The starting design is a nanobody that sits against a largely helical, methionine-rich surface of the bacterial nucleoid-associated protein KGZ58_08070.

Target sequence: MSMPNMQQMMKQVQKMQKQMEKVQSELELKTLTVEVGGGAVKVTANGKQQILKIEIEKDVINPDDKEMLEDLVLAGVNKAHEEASKMASEEMSKATSGLVPNIPGLDMLGM

Starting nanobody: QVQLQESGGGLVQPGGSLRLSCAASGRALRTLMSGWFRQAPGKGREFVASIDPKSGGTDYTDSVKGRFTISRDNAKNTMYLQMNNLKPEDTATYYCARLSVELSGGYLVPSTHWGQGTQVTVSS

This is the structural model for those sequences.
Amino acid sequence: MSMPNMQQMMKQVQKMQKQMEKVQSELELKTLTVEVGGGAVKVTANGKQQILKIEIEKDVINPDDKEMLEDLVLAGVNKAHEEASKMASEEMSKATSGLVPNIPGLDMLGM
Amino acid sequence: QVQLQESGGGLVQPGGSLRLSCAASGRALRTLMSGWFRQAPGKGREFVASIDPKSGGTDYTDSVKGRFTISRDNAKNTMYLQMNNLKPEDTATYYCARLSVELSGGYLVPSTHWGQGTQVTVSS
């Protein structure tokens, strides 16, 4: 079993950095849509957790019950953010699998 | 972000000595390894020496063993390369380098940092 020298460590780190940057760029283009209220509110977010679109059914737009609409939008945005964060973590983990450099001290950081 | 600045290069006769310094500034979560590389005109950048900042363990390329000594002063966040018995073949731009862990986009990322380089010329 051999340990990599610093030259090899530098090259391995550069490969991982490049892949992570690529994945981050790709995540901006990946989207998902969540629904709340049985489809009354749909929220679309990307892998950078930006909210791109909110679609609201006319039937839930009631001036006499704005609290219901506010609750649905809040629920939709929070769910979209959570799912987008999960998607980003899964894509990053998948794309960097096998690229983690063999460097002393890196395993103590959970990598 | 970590920034590295070399100093101590110059013109020296064969057999002479120089001491290079690499001062580091800025923030990283952890330094994993520090070292020196060199690049002669028309050639690729090659490893010279490294030091593990935690253990103090060192490594050297064969052509400099017994002549070059890497060391550190953790209190000053500075790394050194003492170069003795210099030869014309040692002529190059010398770069300090660091492997670290940083936070980027919410992820812990191993990263590399380089100084701008300092010229060492060994000539009669």
């Amino acid at each position: 079993m051999s340990m990599p020298n610093m030259q090899q460590m530098m090259k391995q780190v550069q490969k991982m950095q490049k892949q992570m940057e690529k994945v981050q760029s790709e995540l901006e283009l990946k989207t998902l849509t969540v629904e709340v209220g049985g489809g009354a509110v749909k929220v679309t977010a990307n892998g950078k957790q930006q909210i791109l679109k909110i679609e609201i059914e006319k039937d839930v737009i009631n001036p006499d019950d704005k609290e219901m609409l506010e609750d649905l939008v809040l629920a939709g945005v929070n769910k979209a953010h959570e799912e987008a964060s999960k998607m980003a973590s899964e894509e990053m983990s998948k794309a960097t699998s096998g690229l983690v450099p063999n460097i002393p001290g890196l395993d103590m950081l959970g990598m | 972000q970590v920034q590295l600045q070399e100093s101590g290069g110059g013109l020296v006769q064969p057999g002479g000595s120089l001491r290079l310094s690499c001062a580091a500034s800025g923030r990283a979560l952890r330094t994993l390894m520090s070292g020196w590389f060199r690049q002669a005109p028309g050639k690729g950048r090659e490893f010279v020496a490294s030091i593990d900042p935690k253990s103090g363990g060192t490594d050297y390329t064969d052509s400099v063993k017994g002549r070059f000594t890497i060391s550190r002063d953790n209190a000053k966040n500075t790394m050194y390369l003492q170069m003795n018995n210099l030869k014309p073949e040692d002529t190059a731009t010398y770069y300090c380098a660091r492997l670290s862990v940083e936070l980027s986009g919410g992820y812990l990322v191993p990263s590399t940092h380089w100084g701008q380089g300092t010229q060492v010329t060994v000539s009669s």

Residues are numbered sequentially along each chain, not by an antibody scheme. The binder's M33 (CDR1), S50 (CDR2) and framework F37 and F47 gather around target M6, while framework W114 meets target M10. CDR3 follows the same helix: binder L99, P110 and T112 cover target V13 and its neighbours, V109 meets target M20, and Y107 lies against target M20 and M92. Binder L32 and V101 reach I103 and L109 in the target's tail.

All structures and binding changes here come from computer prediction, not from laboratory measurement. Each mutant is made from the reference, the best design so far, and its mutations are kept only if it improves on that design.

## Mutant 1: Y107F

Problem: Is predicted binding gained or reduced with Y107F in CDR3?

Solution: Gained, and this mutant becomes the reference. The tyrosine rests on target M20 and M92, whereas the phenylalanine keeps M92 and settles against Q24, L27 and A88. Losing the hydroxyl probably lets the ring fit this mostly nonpolar patch better.

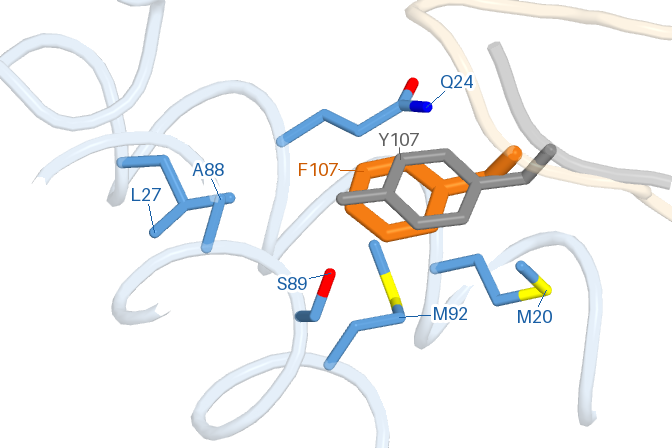
Y107F, with the old side chain gray, the new one orange, and target residues including M20, L27, A88 and M92 blue. These views use one predicted model apiece and draw its polar contacts as dashes; a bond that most other predictions lack is treated as absent in the text.

## Mutant 2: G35F

Problem: Does G35F in CDR1 cost us any predicted binding?

Solution: Yes, predicted binding drops. The glycine only grazes target M6. The phenylalanine contacts M6, M9 and M10, but binder M33 and S50 lose M6, suggesting that the added bulk displaces existing packing.

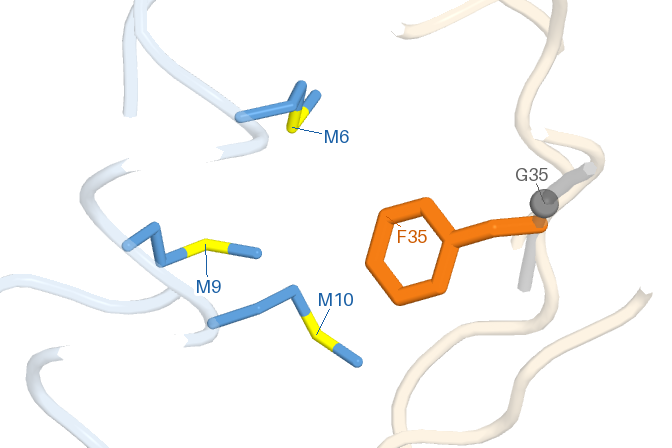
G35F beside target M6, M9 and M10.

## Mutant 3: G105R

Problem: Would G105R in CDR3 be expected to raise or lower binding?

Solution: Lower it, most likely. The glycine brushes target Q24, and the arginine packs against it and forms a hydrogen bond. However, its positive charge lands near target K48, and repulsion may outweigh that gain.

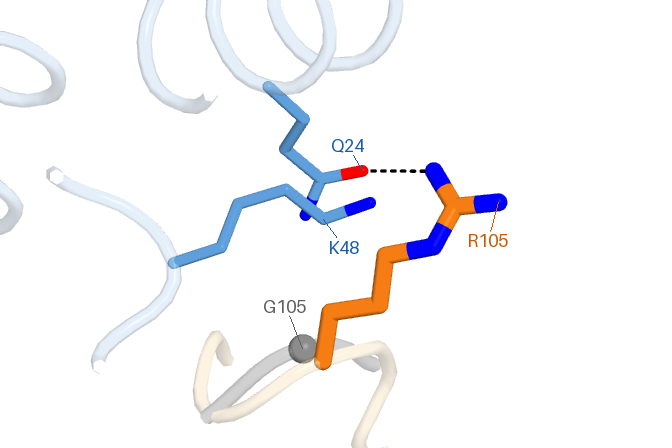
G105R with target Q24 and K48.

## Mutant 4: L108F

Problem: Is modelled binding gained or reduced with L108F in CDR3?

Solution: Neither; it is about the same, so the leucine stays. Leucine skims target M20, L109 and M111, while phenylalanine rests on L109. A larger hydrophobic group seems to add little at this edge.

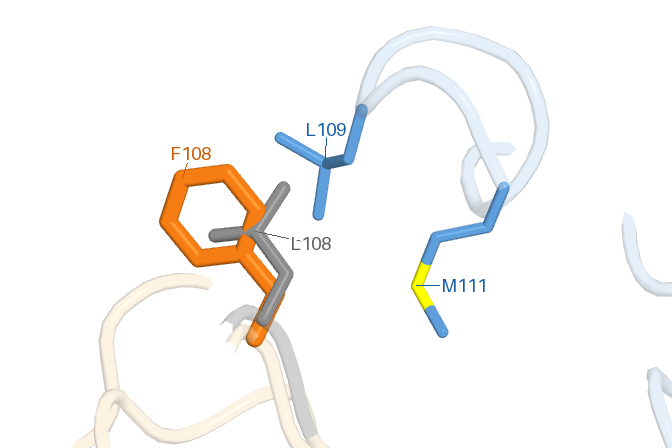
L108F near target L109 and M111.

## Mutant 5: K54I

Problem: Does K54I in CDR2 carry a predicted cost in binding?

Solution: No, predicted binding roughly holds, and the reference stays. The lysine scarcely reaches target M108, and the isoleucine finds no consistent partner, so there appears to be little to lose in this pose.

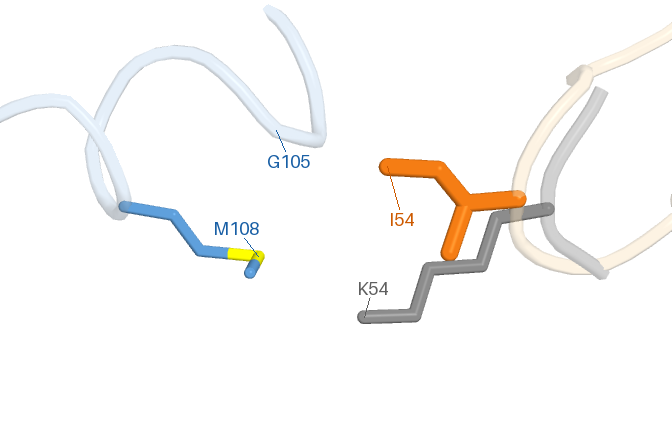
K54I near target G105 and M108.

## Mutant 6: F107D

Problem: Relative to the reference, is F107D expected to raise or lower binding?

Solution: Lower it sharply, most likely. The ring covers target Q24, L27, A88 and M92, while aspartate holds no stable contact. Binder S104 also loses its backbone hydrogen bond to target Q24. A short, charged side chain is presumably a poor match for this greasy patch.

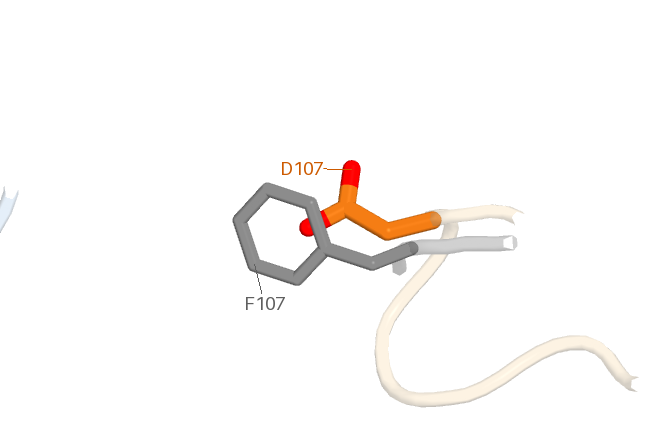
F107D, with the old binder laid onto the new pose and no target residue near enough to draw.

## Mutant 7: R98Q

Problem: Is computed binding gained or reduced with R98Q at the base of CDR3?

Solution: Gained, making this the new reference. The arginine lightly touches target M6 and M10, and the glutamine only M6. Elsewhere, binder R27, M33 and F37 pick up target L109, P104 and M10 respectively, while some other packing disappears. Removing a charge beside the methionines may help, but the contacts give no clear explanation.

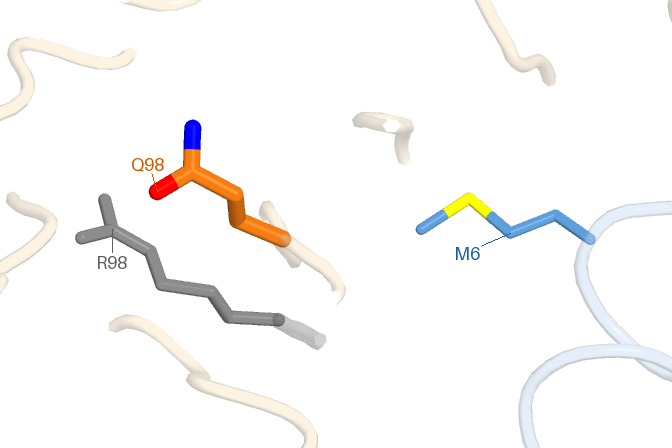
R98Q beside target M6.

## Mutant 8: S34N and A97N

Problem: Do S34N in CDR1 and A97N in CDR3 together cost any predicted binding?

Solution: Yes, the model shows a loss. Position 34 remains marginal to target M6, while N97 presses on it more than the alanine does. Binder M33 and P53 lose target P104. Polar amides may suit the methionine's surroundings poorly, though neither mutation can be blamed alone.

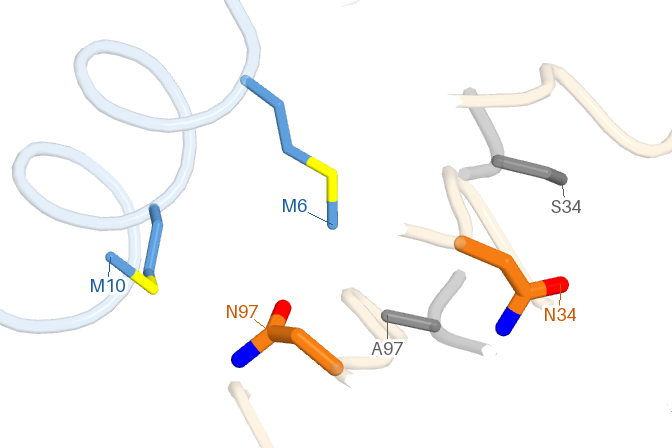
S34N and A97N with target M6 and M10.

## Mutant 9: F107Y

Problem: Would F107Y be expected to raise or lower binding in the current reference?

Solution: Lower it, most likely. Tyrosine retains target M20, Q24 and M92 but gives up the phenylalanine's hold on L27 and A88. This mirrors mutant 1 and supports the idea that the hydroxyl keeps the ring from seating fully.

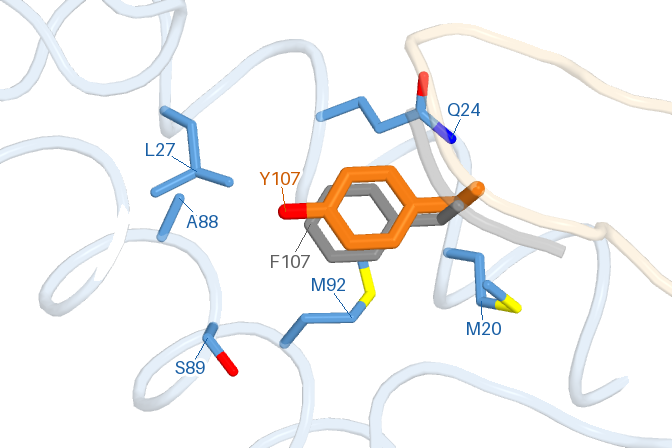
F107Y among target M20, Q24, L27, A88 and M92.

## Mutant 10: D52K and L108I

Problem: Is predicted binding gained or reduced with D52K in CDR2 plus L108I in CDR3?

Solution: Reduced. Binder D52 rests on target P104, whereas the lysine only grazes target M3. The isoleucine, like the leucine, stays peripheral, and binder V101 loses target L109 and M111. A disturbed grip on the tail is plausible, but the mutations' effects cannot be separated.

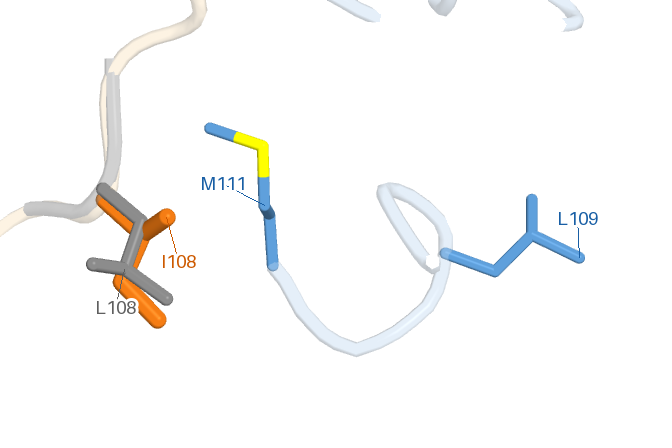
L108I near target L109 and M111.

## Mutant 11: R27K and P110D

Problem: Does pairing R27K in CDR1 with P110D in CDR3 cost any predicted binding?

Solution: Yes, the predicted loss is large. In the reference, binder R27 meets target L109, and P110 nestles among target V13, M16 and M111. The mutant cannot be placed reliably, so its contacts are unknown. Charge in the proline's nonpolar site is a likely problem, though R27K may contribute.

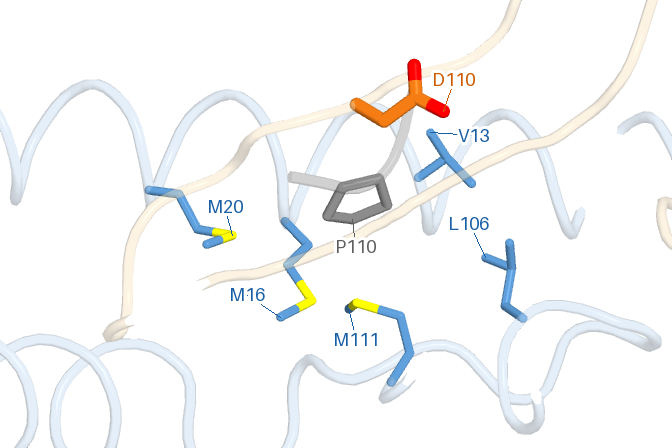
P110D laid onto the earlier design's pose, with target V13, M16 and M111.

## Mutant 12: S104L

Problem: Should we expect S104L in CDR3 to raise or lower binding?

Solution: Lower it, most likely. The serine hydrogen-bonds to target Q24 through both backbone and side chain. Leucine trades these bonds for packing on target M20, and binder F107 also loses Q24. This spot appears to need a polar partner more than extra hydrophobic surface.

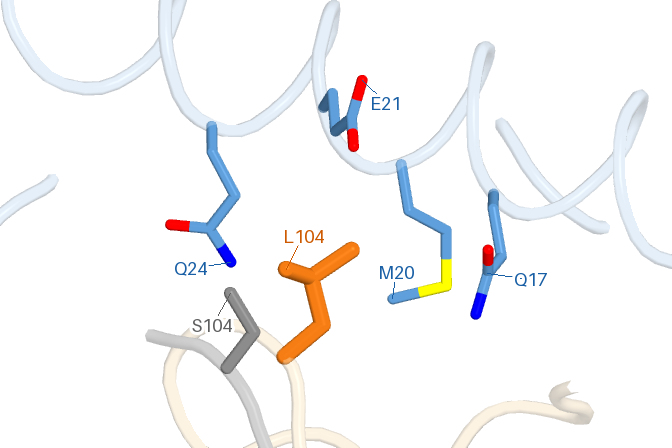
S104L with target M20 and Q24.

## Mutant 13: F107L

Problem: Is modelled binding gained or reduced with F107L?

Solution: Greatly reduced. The phenylalanine spans target M20, Q24, L27, A88 and M92, but leucine keeps only M92. Hydrophobicity alone seems insufficient, and the patch probably needs a broad, flat ring.

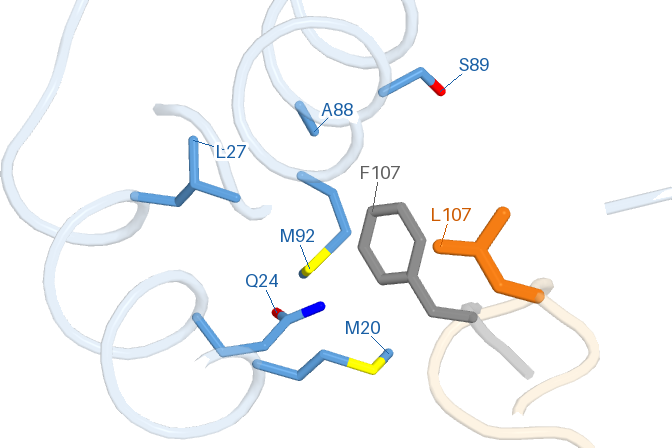
F107L among target M20, Q24, L27, A88 and M92.

## Mutant 14: K54R and G106Q

Problem: Do K54R in CDR2 and G106Q in CDR3 cost us any predicted binding?

Solution: No, predicted binding improves, and both enter the reference. By now binder K54 forms a salt bridge with target D107, which arginine preserves. Where the glycine has no lasting contact, glutamine packs against target S85 and hydrogen-bonds to Q49, S85 and S89, including the S85 backbone. Its long, neutral amide looks well suited to this polar cluster, but the gain belongs to the pair.

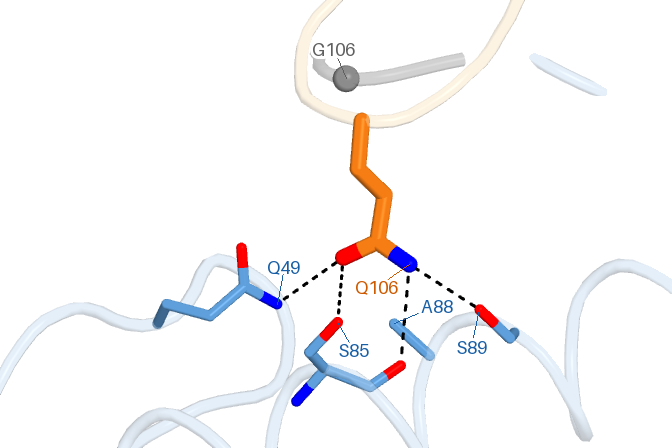
G106Q with target Q49, S85 and S89.

## Mutant 15: V109N

Problem: Would V109N in CDR3 be expected to raise or lower binding?

Solution: Lower it substantially, most likely. Valine lies against target Q17 and M20, while asparagine keeps only M20. The contact change is modest for such a drop; burying a polar amide against methionine may be the larger cost.

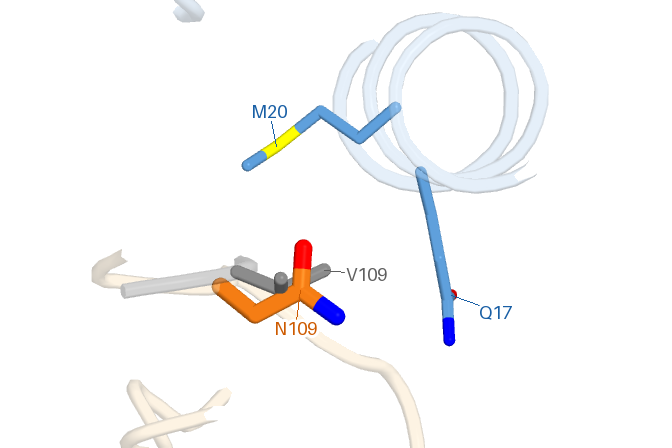
V109N beside target Q17 and M20.

## Mutant 16: P110F

Problem: Is computed binding gained or reduced with P110F?

Solution: Strongly reduced. Phenylalanine keeps the proline's contacts with target V13 and M16, exchanges M111 for P101 and I103, and adds a backbone hydrogen bond to Q17. Yet binder S104 loses its bonds to target Q24, and Q106 its bond to target Q49. The compact, rigid proline may hold CDR3 in the shape those bonds require.

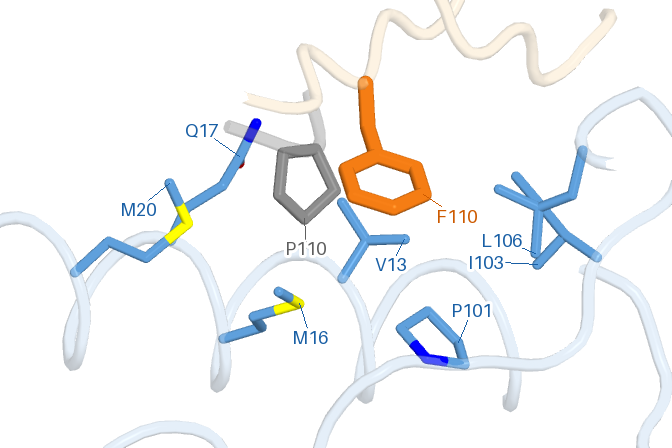
P110F among target V13, M16, Q17, P101 and I103.

## Mutant 17: M33L and P110I

Problem: Does combining M33L in CDR1 with P110I cost any predicted binding?

Solution: Yes, a great deal is lost in the model. Leucine keeps the methionine's contacts with target M6 and M9 but not P104. Isoleucine keeps target V13 and M111, loses M16, and reaches P101, I103 and L106. Binder L99 also slips off target M6 and M9. The result fits a need for proline, although M33L may share the blame.

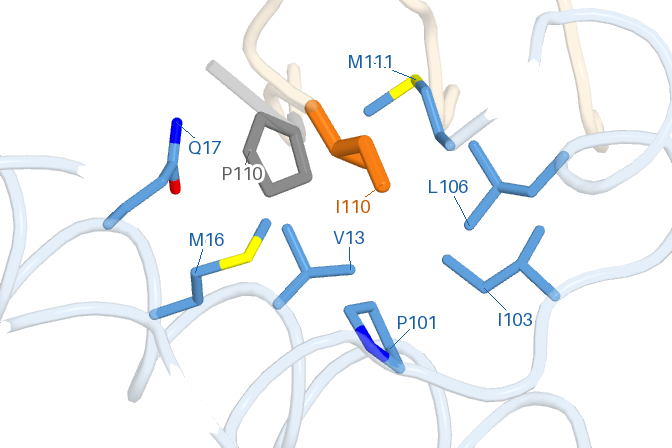
P110I among target V13, M16, I103, L106 and M111.

## Mutant 18: G35L

Problem: Relative to the reference, is G35L expected to raise or lower binding?

Solution: Lower it, most likely. The glycine is barely within reach of target M6. Leucine contacts target M10, but binder S50 and L99 lose M6. As with phenylalanine, the side chain seems to take up room the target helix needs.

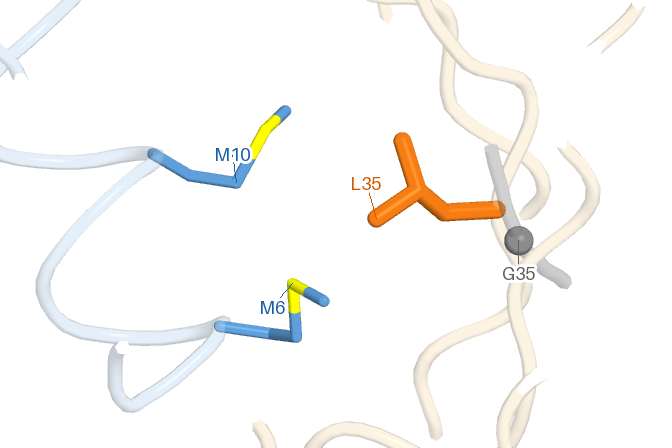
G35L beside target M6 and M10.

## Mutant 19: S111Q and T112Y

Problem: Is predicted binding gained or reduced with S111Q and T112Y in CDR3?

Solution: Reduced, by a wide margin. Position 111 stays at the fringe of target V13 and Q17. The threonine only skims target M10 and V13, whereas tyrosine packs against M6, M10 and V13 and hydrogen-bonds to the M6 and M10 backbone. Meanwhile binder L99 loses target M6 and M10, and P110 loses target M111. The ring may crowd out better packing, though neither mutation is tested alone.

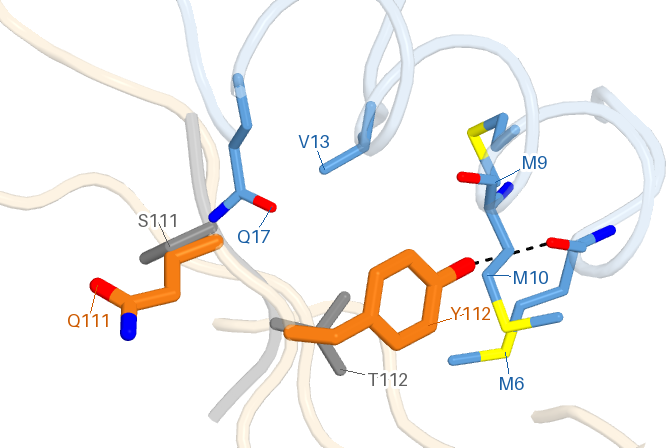
S111Q and T112Y along target M6, M10, V13 and Q17.

## The final design

The best design is mutant 14, carrying K54R, R98Q, G106Q and Y107F. Its interface is modelled with confidence, and it is predicted to bind far better than the starting nanobody.

Final sequence: QVQLQESGGGLVQPGGSLRLSCAASGRALRTLMSGWFRQAPGKGREFVASIDPRSGGTDYTDSVKGRFTISRDNAKNTMYLQMNNLKPEDTATYYCAQLSVELSGQFLVPSTHWGQGTQVTVSS

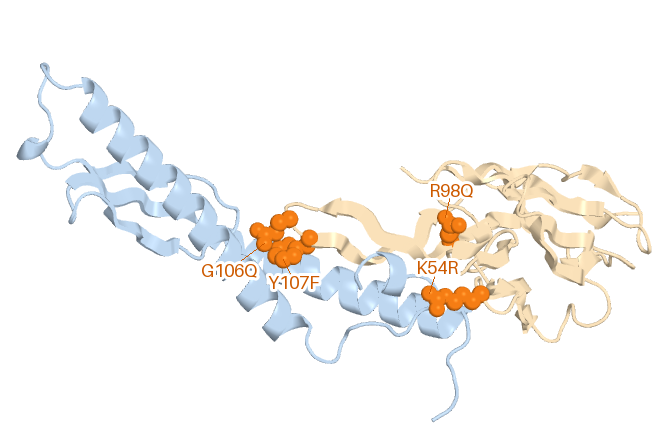
The final complex, with the target pale blue, the binder pale orange and side chains that differ from the start as orange spheres.

## What this target wants

The predictions favor a close nonpolar fit along the target's first helix. Binder M33, F37, F47, L99 and W114 cover the stretch from target M6 to M10, with glycine at 35 leaving room. Further along, the clearest preferences are proline at 110 against target V13 and M16, valine at 109 against target M20, and phenylalanine at 107 against target L27, A88 and M92.

Around this core, they favor neutral polar side chains: serine at 104 for target Q24, and glutamine over arginine at 98. Glutamine at 106, facing target Q49, S85 and S89, is favored together with arginine at 54, facing target D107.

They disfavor bulk at 35, a hydroxyl, charge or smaller side chain at 107, a polar amide at 109, replacing the proline at 110, and positive charge near target K48. Larger side chains that make new contacts often fare worse when their neighbours lose existing ones.